# Minibinder variants against cellular retinoic acid-binding protein 1

Target, cellular retinoic acid-binding protein 1: MPNFAGTWKMRSSENFDELLKALGVNAMLRKVAVAAASKPHVEIRQDGDQFYIKTSTTVRTTEINFKVGEGFEEETVDGRKCRSLATWENENKIHCTQTLLEGDGPKTYWTRELANDELILTFGADDVVCTRIYVRE

Starting minibinder: MSPREYIAILIILIQAIVLILNDPSGGLSEEEKREEIGVFVELYRFALREYRRYLRRYRREHGLEHQ

The two are predicted to dock like this:
């Protein structure tokens, strides 16, 4: 069966600015973040439930390592440290809940799903959902 | 937004421009560099204009209009 592993480039993004607004990011920082997050490339390595995900743009690189079912630390989309727990929603979709390590804020999560040879990334903040679609390089 | 936040944003924008110019990945054409730099230069100009507007407002509200 195909898996998440490979190299991906973003084809479309919807609601990223609205997601950041829901997270309380001011208008100036949102403009910077939108520019910094343009044209990302994603490298995924997968061994069963173990994942490595590297997201790169010209100006920024982030990396996460996690095993589905085991908690890990990462940052929310707006850069706040959180404790995350990824679980399989189905054979092709991972859902990850996030809990801030410090302070309060909107409830956040992400999903990563394989569908029709596309990688669909969803970021949620309360009722606002950002969807980013990636295709294989 | 506070003065510290404006200054931090301006620094981030300069750092982004420098990173694009250095092109550590080696994968950008000269045209791609110009396009990316252009985006961040325009954001820098916008942020600087907003910061100057904030400073003028602050001076007016605190009686410092002749500084």
């Amino acid at each position: 069966m195909p898996n998440f592993a490979g190299t991906w480039k973003m084809r479309s993004s919807e609601n990223f600015d609205e997601l950041l607004k829901a997270l309380g990011v001011n208008a100036m920082l949102r403009k910077v973040a939108v520019a910094a997050a343009s044209k990302p490339h994603v490298e995924i390595r997968q061994d069963g439930d173990q994942f490595y995900i590297k997201t790169s743009t010209t100006v920024r690189t982030t990396e996460i390592n996690f095993k589905v079912g085991e908690g890990f630390e990462e940052e929310t989309v707006d850069g706040r440290k959180c404790r995350s727990l990824a679980t399989w929603e189905n054979e092709n979709k991972i859902h990850c809940t996030q809990t801030l390590l410090e302070g309060d804020g909107p409830k956040t999560y992400w999903t990563r799903e394989l569908a029709n040879d596309e990688l669909i990334l969803t970021f949620g903040a309360d009722d606002v959902v950002c969807t980013r679609i990636y295709v294989r390089e | 937004m506070s003065p510290r936040e404006y200054i931090a944003i301006l620094i981030i924008l300069i750092q982004a421009i420098v990173l694009i110019l250095n092109d550590p990945s080696g994968g950008l054409s000269e045209e791609e560099k110009r396009e990316e730099i252009g985006v961040f230069v325009e954001l820098y100009r916008f942020a600087l204009r907003e910061y100057r507007r904030y400073l003028r407002r602050y001076r007016r509200e605190h009686g410092l209009e002749h500084q």

All structures and binding outcomes described here were computed, not measured.

## The first helix and its partner

The first variant carried I12L+L13I, and its predicted affinity for the target rose above that of the starting design. Both edits lay in the binder's first helix. Ile13 packed against target Val32, as Leu13 had, while position 12 traded a glancing contact with Val32 for one with target Leu29. On the second helix, binder Glu36 gained a hydrogen bond to target Thr58. Reshaping these hydrophobic side chains may have adjusted how the binder sat, though neither edit could be credited alone. This variant became the incumbent.

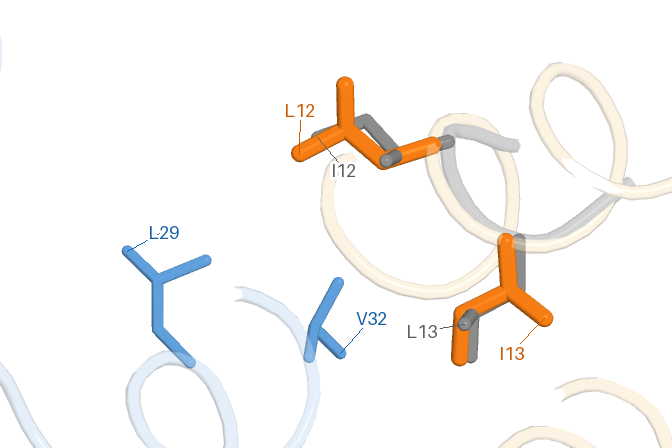
Edits L13I and I12L beside target Leu29 and Val32, with old side chains in gray, new ones in orange and target residues in blue. Here and below, any dashes link polar atoms that lie close in one sampled model; the description keeps to bonds found in a majority of the models.

I20L+L43V was expected to weaken the complex greatly. In the incumbent, Ile20 on the first helix lay against target Thr58 and Val59, and Leu43 on the second lay against target Lys31. The variant could not be placed reliably on the target, leaving no new contacts to compare. Both edits preserved hydrophobic character, which suggested that shape or reach mattered at one or both sites. Neither was kept.

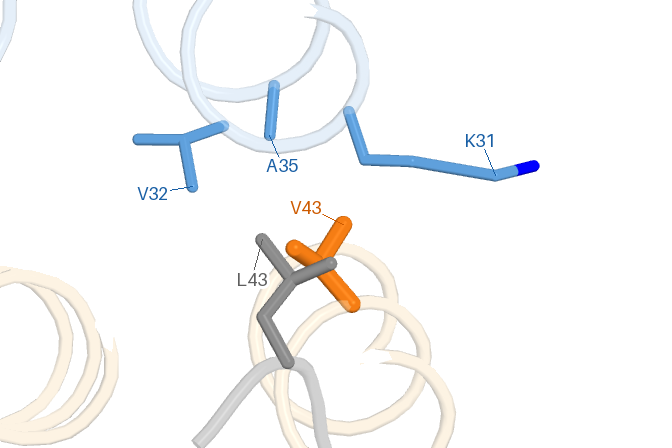
Edit L43V with target Lys31, Val32 and Ala35.

With Y6F+A16V, both in the first helix, the binder was expected to bind less tightly, and the incumbent stayed. Binder position 6 only grazed target Met28, with or without its hydroxyl. Val16 met target Val59 as Ala16 had, but the hydrogen bond from binder Glu36 to target Thr58 disappeared. The bulkier, branched valine may have nudged this target loop, although its effect was not separated from that of Y6F.

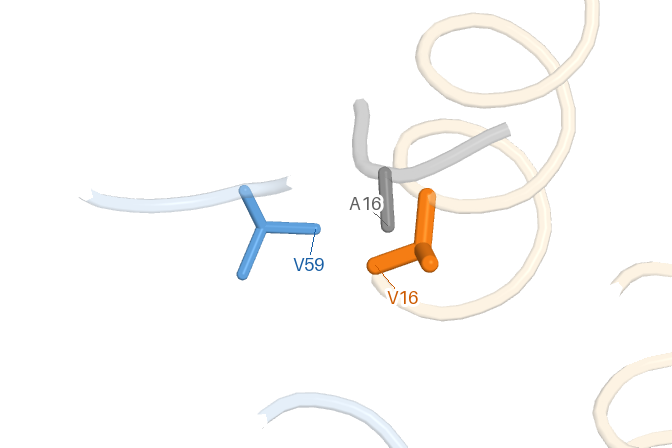
Edit A16V with target Val59.

## Along the target helix at Met28 and Lys31

G27R+L43I outperformed the incumbent in predicted binding, and both edits were carried forward. Position 27, in the binder's connecting loop, made no lasting target contact as either glycine or arginine. Binder Ile43 kept the leucine's contact with target Lys31 and also reached Val32. Isoleucine branches closer to the backbone and plausibly fitted this helical surface better, but a contribution from the loop edit could not be excluded.

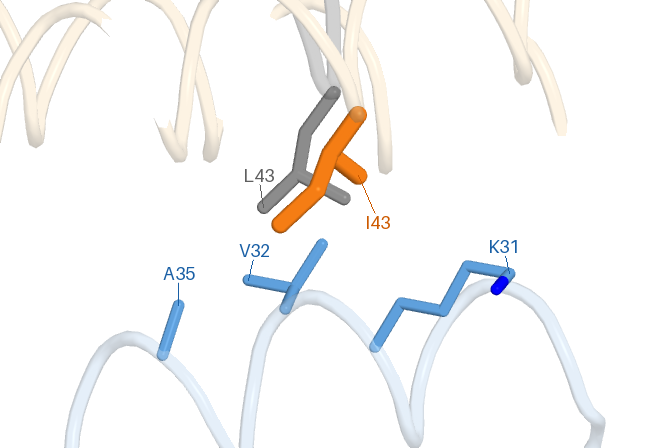
Edit L43I with target Lys31, Val32 and Ala35.

Under F46E, modelled binding improved, making this variant the incumbent. Phe46, on the binder's second helix, had rested against target Met28 and Lys31. Glutamate preserved both contacts and added a salt bridge to Lys31. The gain belonged to this single edit, probably because the side chain's methylene groups still supplied packing while its carboxylate complemented the lysine's positive charge.

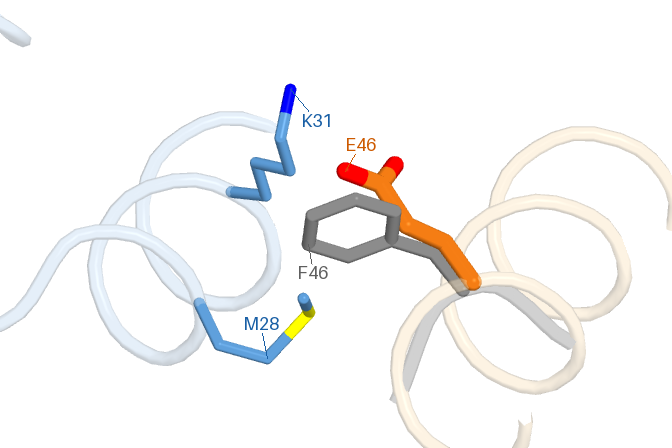
Edit F46E with target Met28 and Lys31.

When the binder carried M1Y+E46Y, its predicted affinity fell sharply. At the binder's N terminus, Met1 had packed against target Asn26. Tyr1 packed against both Asn26 and Met28 and formed hydrogen bonds to Asn26 and the backbone of target Ala27 and Met28. Binder Tyr46, however, kept only the packing on target Lys31, giving up the salt bridge and the Met28 contact, and binder Ile20 came off target Val59. The new terminal contacts apparently could not offset these losses, and the pair was dropped.

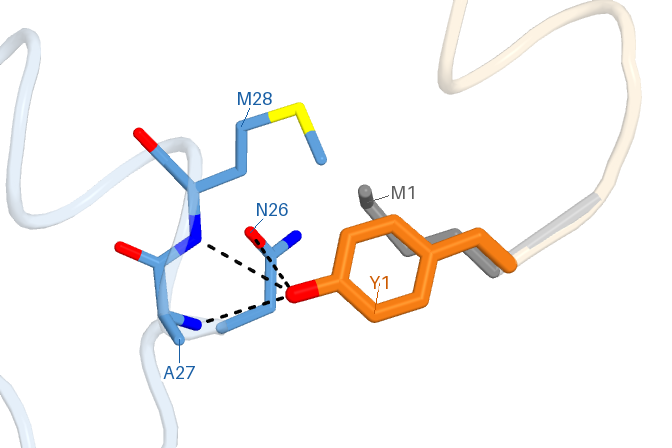
Edit M1Y with target Asn26, Ala27 and Met28.

R27S+V39L was expected to weaken the complex and was not retained. In the incumbent's model, binder Arg27 brushed target His41, whereas serine found no steady partner. On the second helix, Val39 had lightly touched target Ala35, and leucine extended that light contact to Ser38. Elsewhere, binder Glu35 gained a salt bridge to target Lys39, while binder Ile20 again lost target Val59. The hydrophobic contact may have been worth more than the added charge pair.

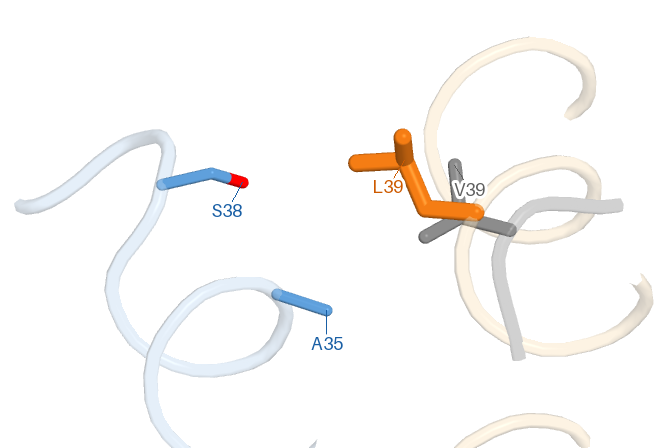
Edit V39L with target Ala35 and Ser38.

With M1A+E50W, the binder was expected to bind far less tightly, so the incumbent stood. Binder Ala1 scarcely reached target Asn26, against which methionine had packed. On the second helix, Glu50 had leaned on target Met28, but tryptophan made no persistent contact despite its size. Both edits thinned the packing at this end of the interface, and either could have driven the decline.

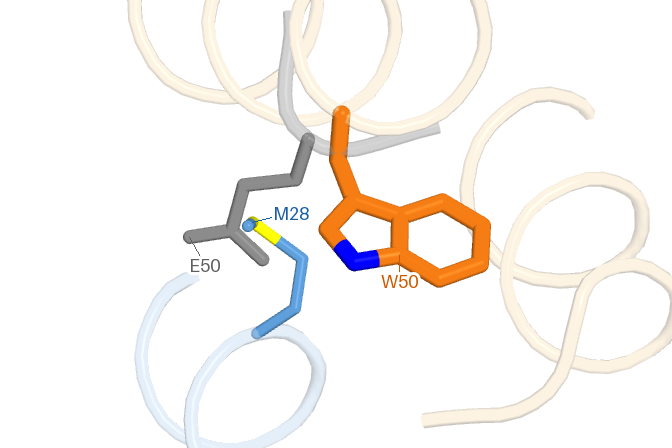
Edit E50W with target Met28.

L28E+E50R roughly matched the incumbent in predicted binding and did not replace it. In the binder's loop, Glu28 kept the leucine's packing against target Thr58 and added a hydrogen bond to it. Binder Arg50 lay against target Met28, as glutamate had. Meanwhile, binder Glu46 lost its packing and salt bridge with target Lys31, and binder Ala47 lost target Met28. Gains and losses may have cancelled, and the salt bridge appeared dispensable in this setting.

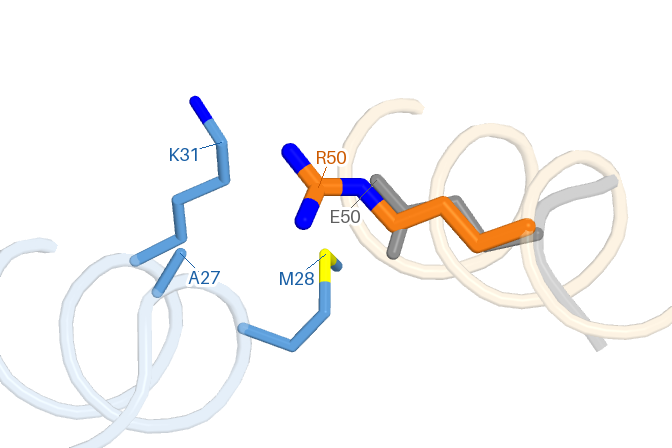
Edit E50R with target Ala27, Met28 and Lys31.

## The hydrophobic face from target Met28 to Val59

Under L19Y+I43D, predicted binding was far worse, and the edits were discarded. Leu19 on the binder's first helix had contacted target Val59, and binder Ile43 had covered target Lys31 and Val32. No dependable bound arrangement emerged for the variant. Aspartate might seem a partner for the lysine, but burying its charge beside a valine would be costly. The larger tyrosine could also have crowded the target loop.

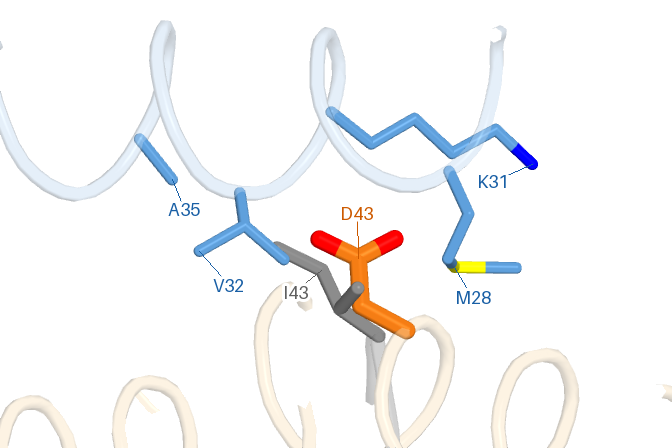
Edit I43D with target Met28, Lys31, Val32 and Ala35.

When the binder carried A47G alone, its computed affinity fell. Ala47 on the second helix had packed against target Met28, which glycine hardly touched, and binder Glu46 and Glu50 lost their packing on that methionine too. The alanine methyl group probably supported the whole patch, both by filling space and by favoring a helix more than flexible glycine does. Alanine stayed.

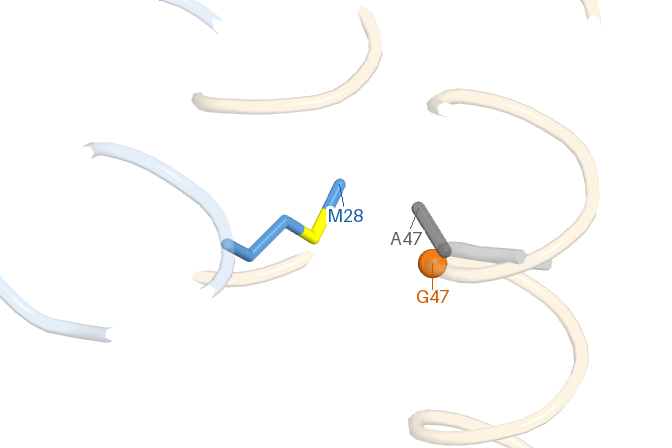
Edit A47G with target Met28.

L12K+E36A was expected to weaken the complex severely, leaving the incumbent in place. Binder Lys12 packed against target Leu29, which leucine had only skimmed, and binder Phe40 gained contact with target Val59. Binder Ala36, however, lost the glutamate's hydrogen bond to target Thr58 and had no stable contact in its place. The penalty could have come from that loss, from placing a charge beside a hydrophobic target residue, or from both.

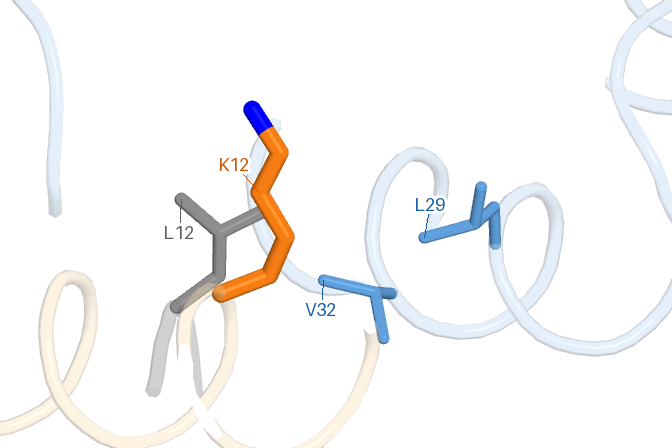
Edit L12K with target Leu29 and Val32.

With L19F+F40V, the binder was expected to bind much less tightly, and neither edit was adopted. Binder Leu19 had met target Val59, while Phe40 on the second helix had lain across target Ala35 and Ala36. The variant's placement was too uncertain to assign contacts. Small alanines leave a shallow surface that a ring can cover and valine may fail to reach, although extra bulk at binder position 19 was also a possible cause.

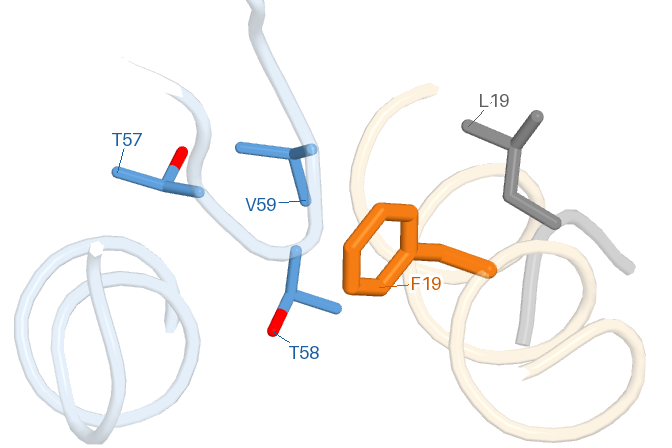
Edit L19F with target Thr57, Thr58 and Val59.

## The target's Thr58 loop and the binder's second helix

I20E+E36R underperformed the incumbent by a wide margin in predicted binding and was set aside. Binder Ile20 had packed against target Thr58 and Val59, with binder Glu36 hydrogen-bonded to Thr58. The variant yielded no trustworthy model of the complex, so any explanation rested on chemistry. One edit put a charge at a hydrophobic contact, and the other replaced a hydrogen-bond acceptor with a long positive side chain near target Lys39.

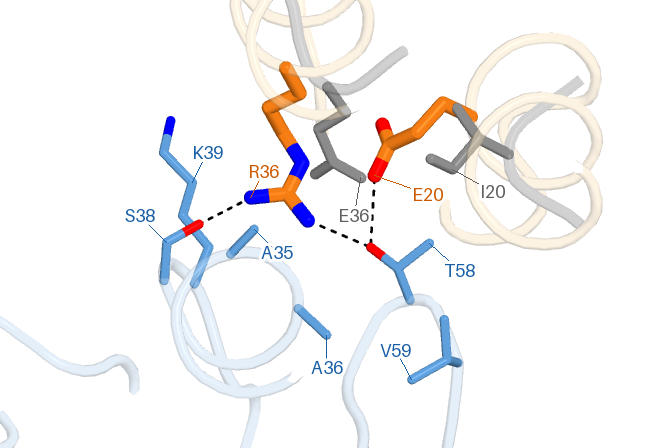
Edits E36R and I20E with target Ala35, Ala36, Ser38, Lys39, Thr58 and Val59.

Under I37A+Y54A, computed binding was better, and the variant became the incumbent. Both positions lay on the binder's second helix, and neither engaged the target consistently before or after the change. The contacts therefore did not explain the result. Alanine's strong helical preference might have steadied the helix that presented binder Glu36, Phe40, Ile43 and Glu46.

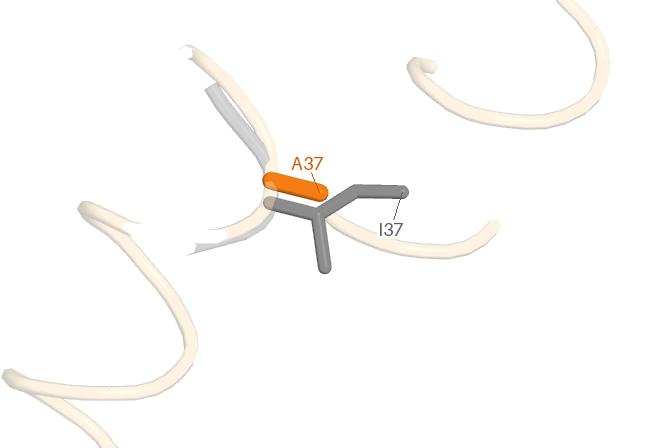
Edit I37A, with no target residue near enough to be drawn.

When the binder carried I20Q+E50V, its predicted affinity fell far below that of the incumbent, which was retained. Binder Gln20 kept the packing on target Thr58 and hydrogen-bonded to it, but lost the isoleucine's contact with Val59. Binder Ala16 also lost Val59, and binder Glu36 exchanged its Thr58 hydrogen bond for packing on target Lys39. Binder position 50 only grazed target Met28 as either residue. The contact changes pointed toward the polar glutamine, though the pair did not isolate it.

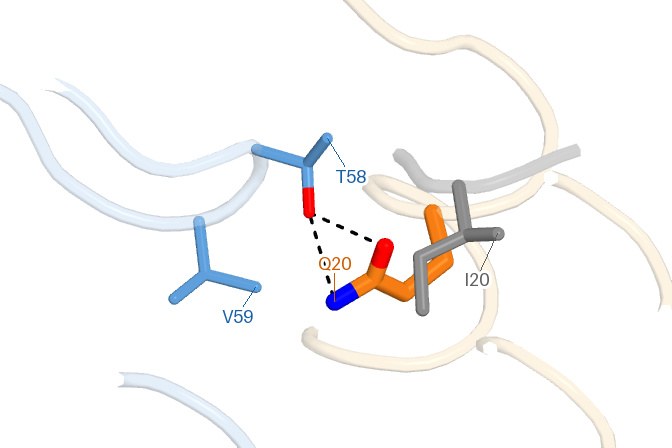
Edit I20Q with target Thr58 and Val59.

L28F+E36D was expected to weaken the complex and was not carried forward. In the binder's loop, Phe28 packed against target Thr57 and Thr58, where the incumbent's leucine had only brushed Thr58. Binder Asp36 kept the Thr58 hydrogen bond, packed against that residue and formed a salt bridge with target Lys39. Binder Glu35 also paired with Lys39, and binder Phe40 reached target Val59. However, binder Ala16 lost Val59, and binder Arg27 came close to the like-charged target Lys54. Lost packing and repulsion may have outweighed the additions.

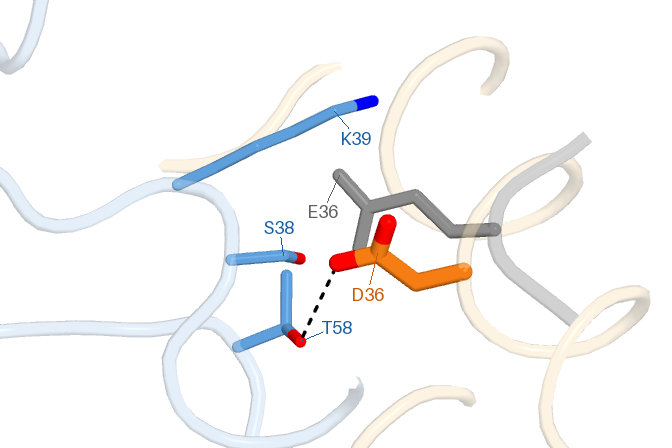
Edit E36D with target Ser38, Lys39 and Thr58.

## The interface as a whole

The best design overall combined I12L+L13I+G27R+I37A+L43I+F46E+Y54A. It ranked far above the starting design in predicted binding, and its interface was modelled with confidence.

Its sequence: MSPREYIAILILIIQAIVLILNDPSGRLSEEEKREEAGVFVEIYREALREYRRALRRYRREHGLEHQ

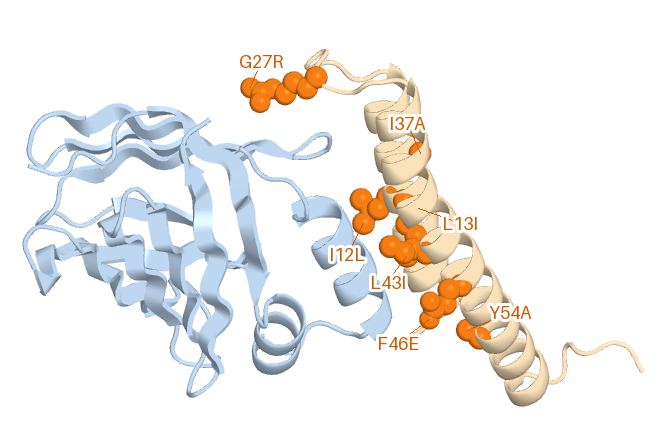
The whole final complex, with the target in pale blue, the binder in pale orange and side chains that differ from the start as orange spheres.

Along the target helix, the predictions favored closely fitted hydrophobic side chains: binder Ile9 on target Met28 and Leu29, Ile13 on Val32, Ile43 on Lys31 and Val32, Phe40 over Ala35 and Ala36, and Ala47 against Met28. Binder Met1 rested on target Asn26 nearby. Single edits gave the clearest evidence, favoring alanine over glycine at binder position 47 and glutamate over phenylalanine at 46, opposite target Lys31.

At the target's Thr58 and Val59 loop, the predictions favored a small Ala16 and aliphatic Leu19 and Ile20 on the binder, gathered around Val59, with binder Glu36 hydrogen-bonded to Thr58. They disfavored variants with polar residues at binder position 20, aromatic rings at 19, lysine at 12, shorter side chains at 40 or 43, or replacements for Glu36, although all of these came from paired edits. Extra hydrogen bonds and salt bridges did not rescue variants that lost existing packing on target Val59, so the predictions favored preserving that packing before adding polar contacts around it.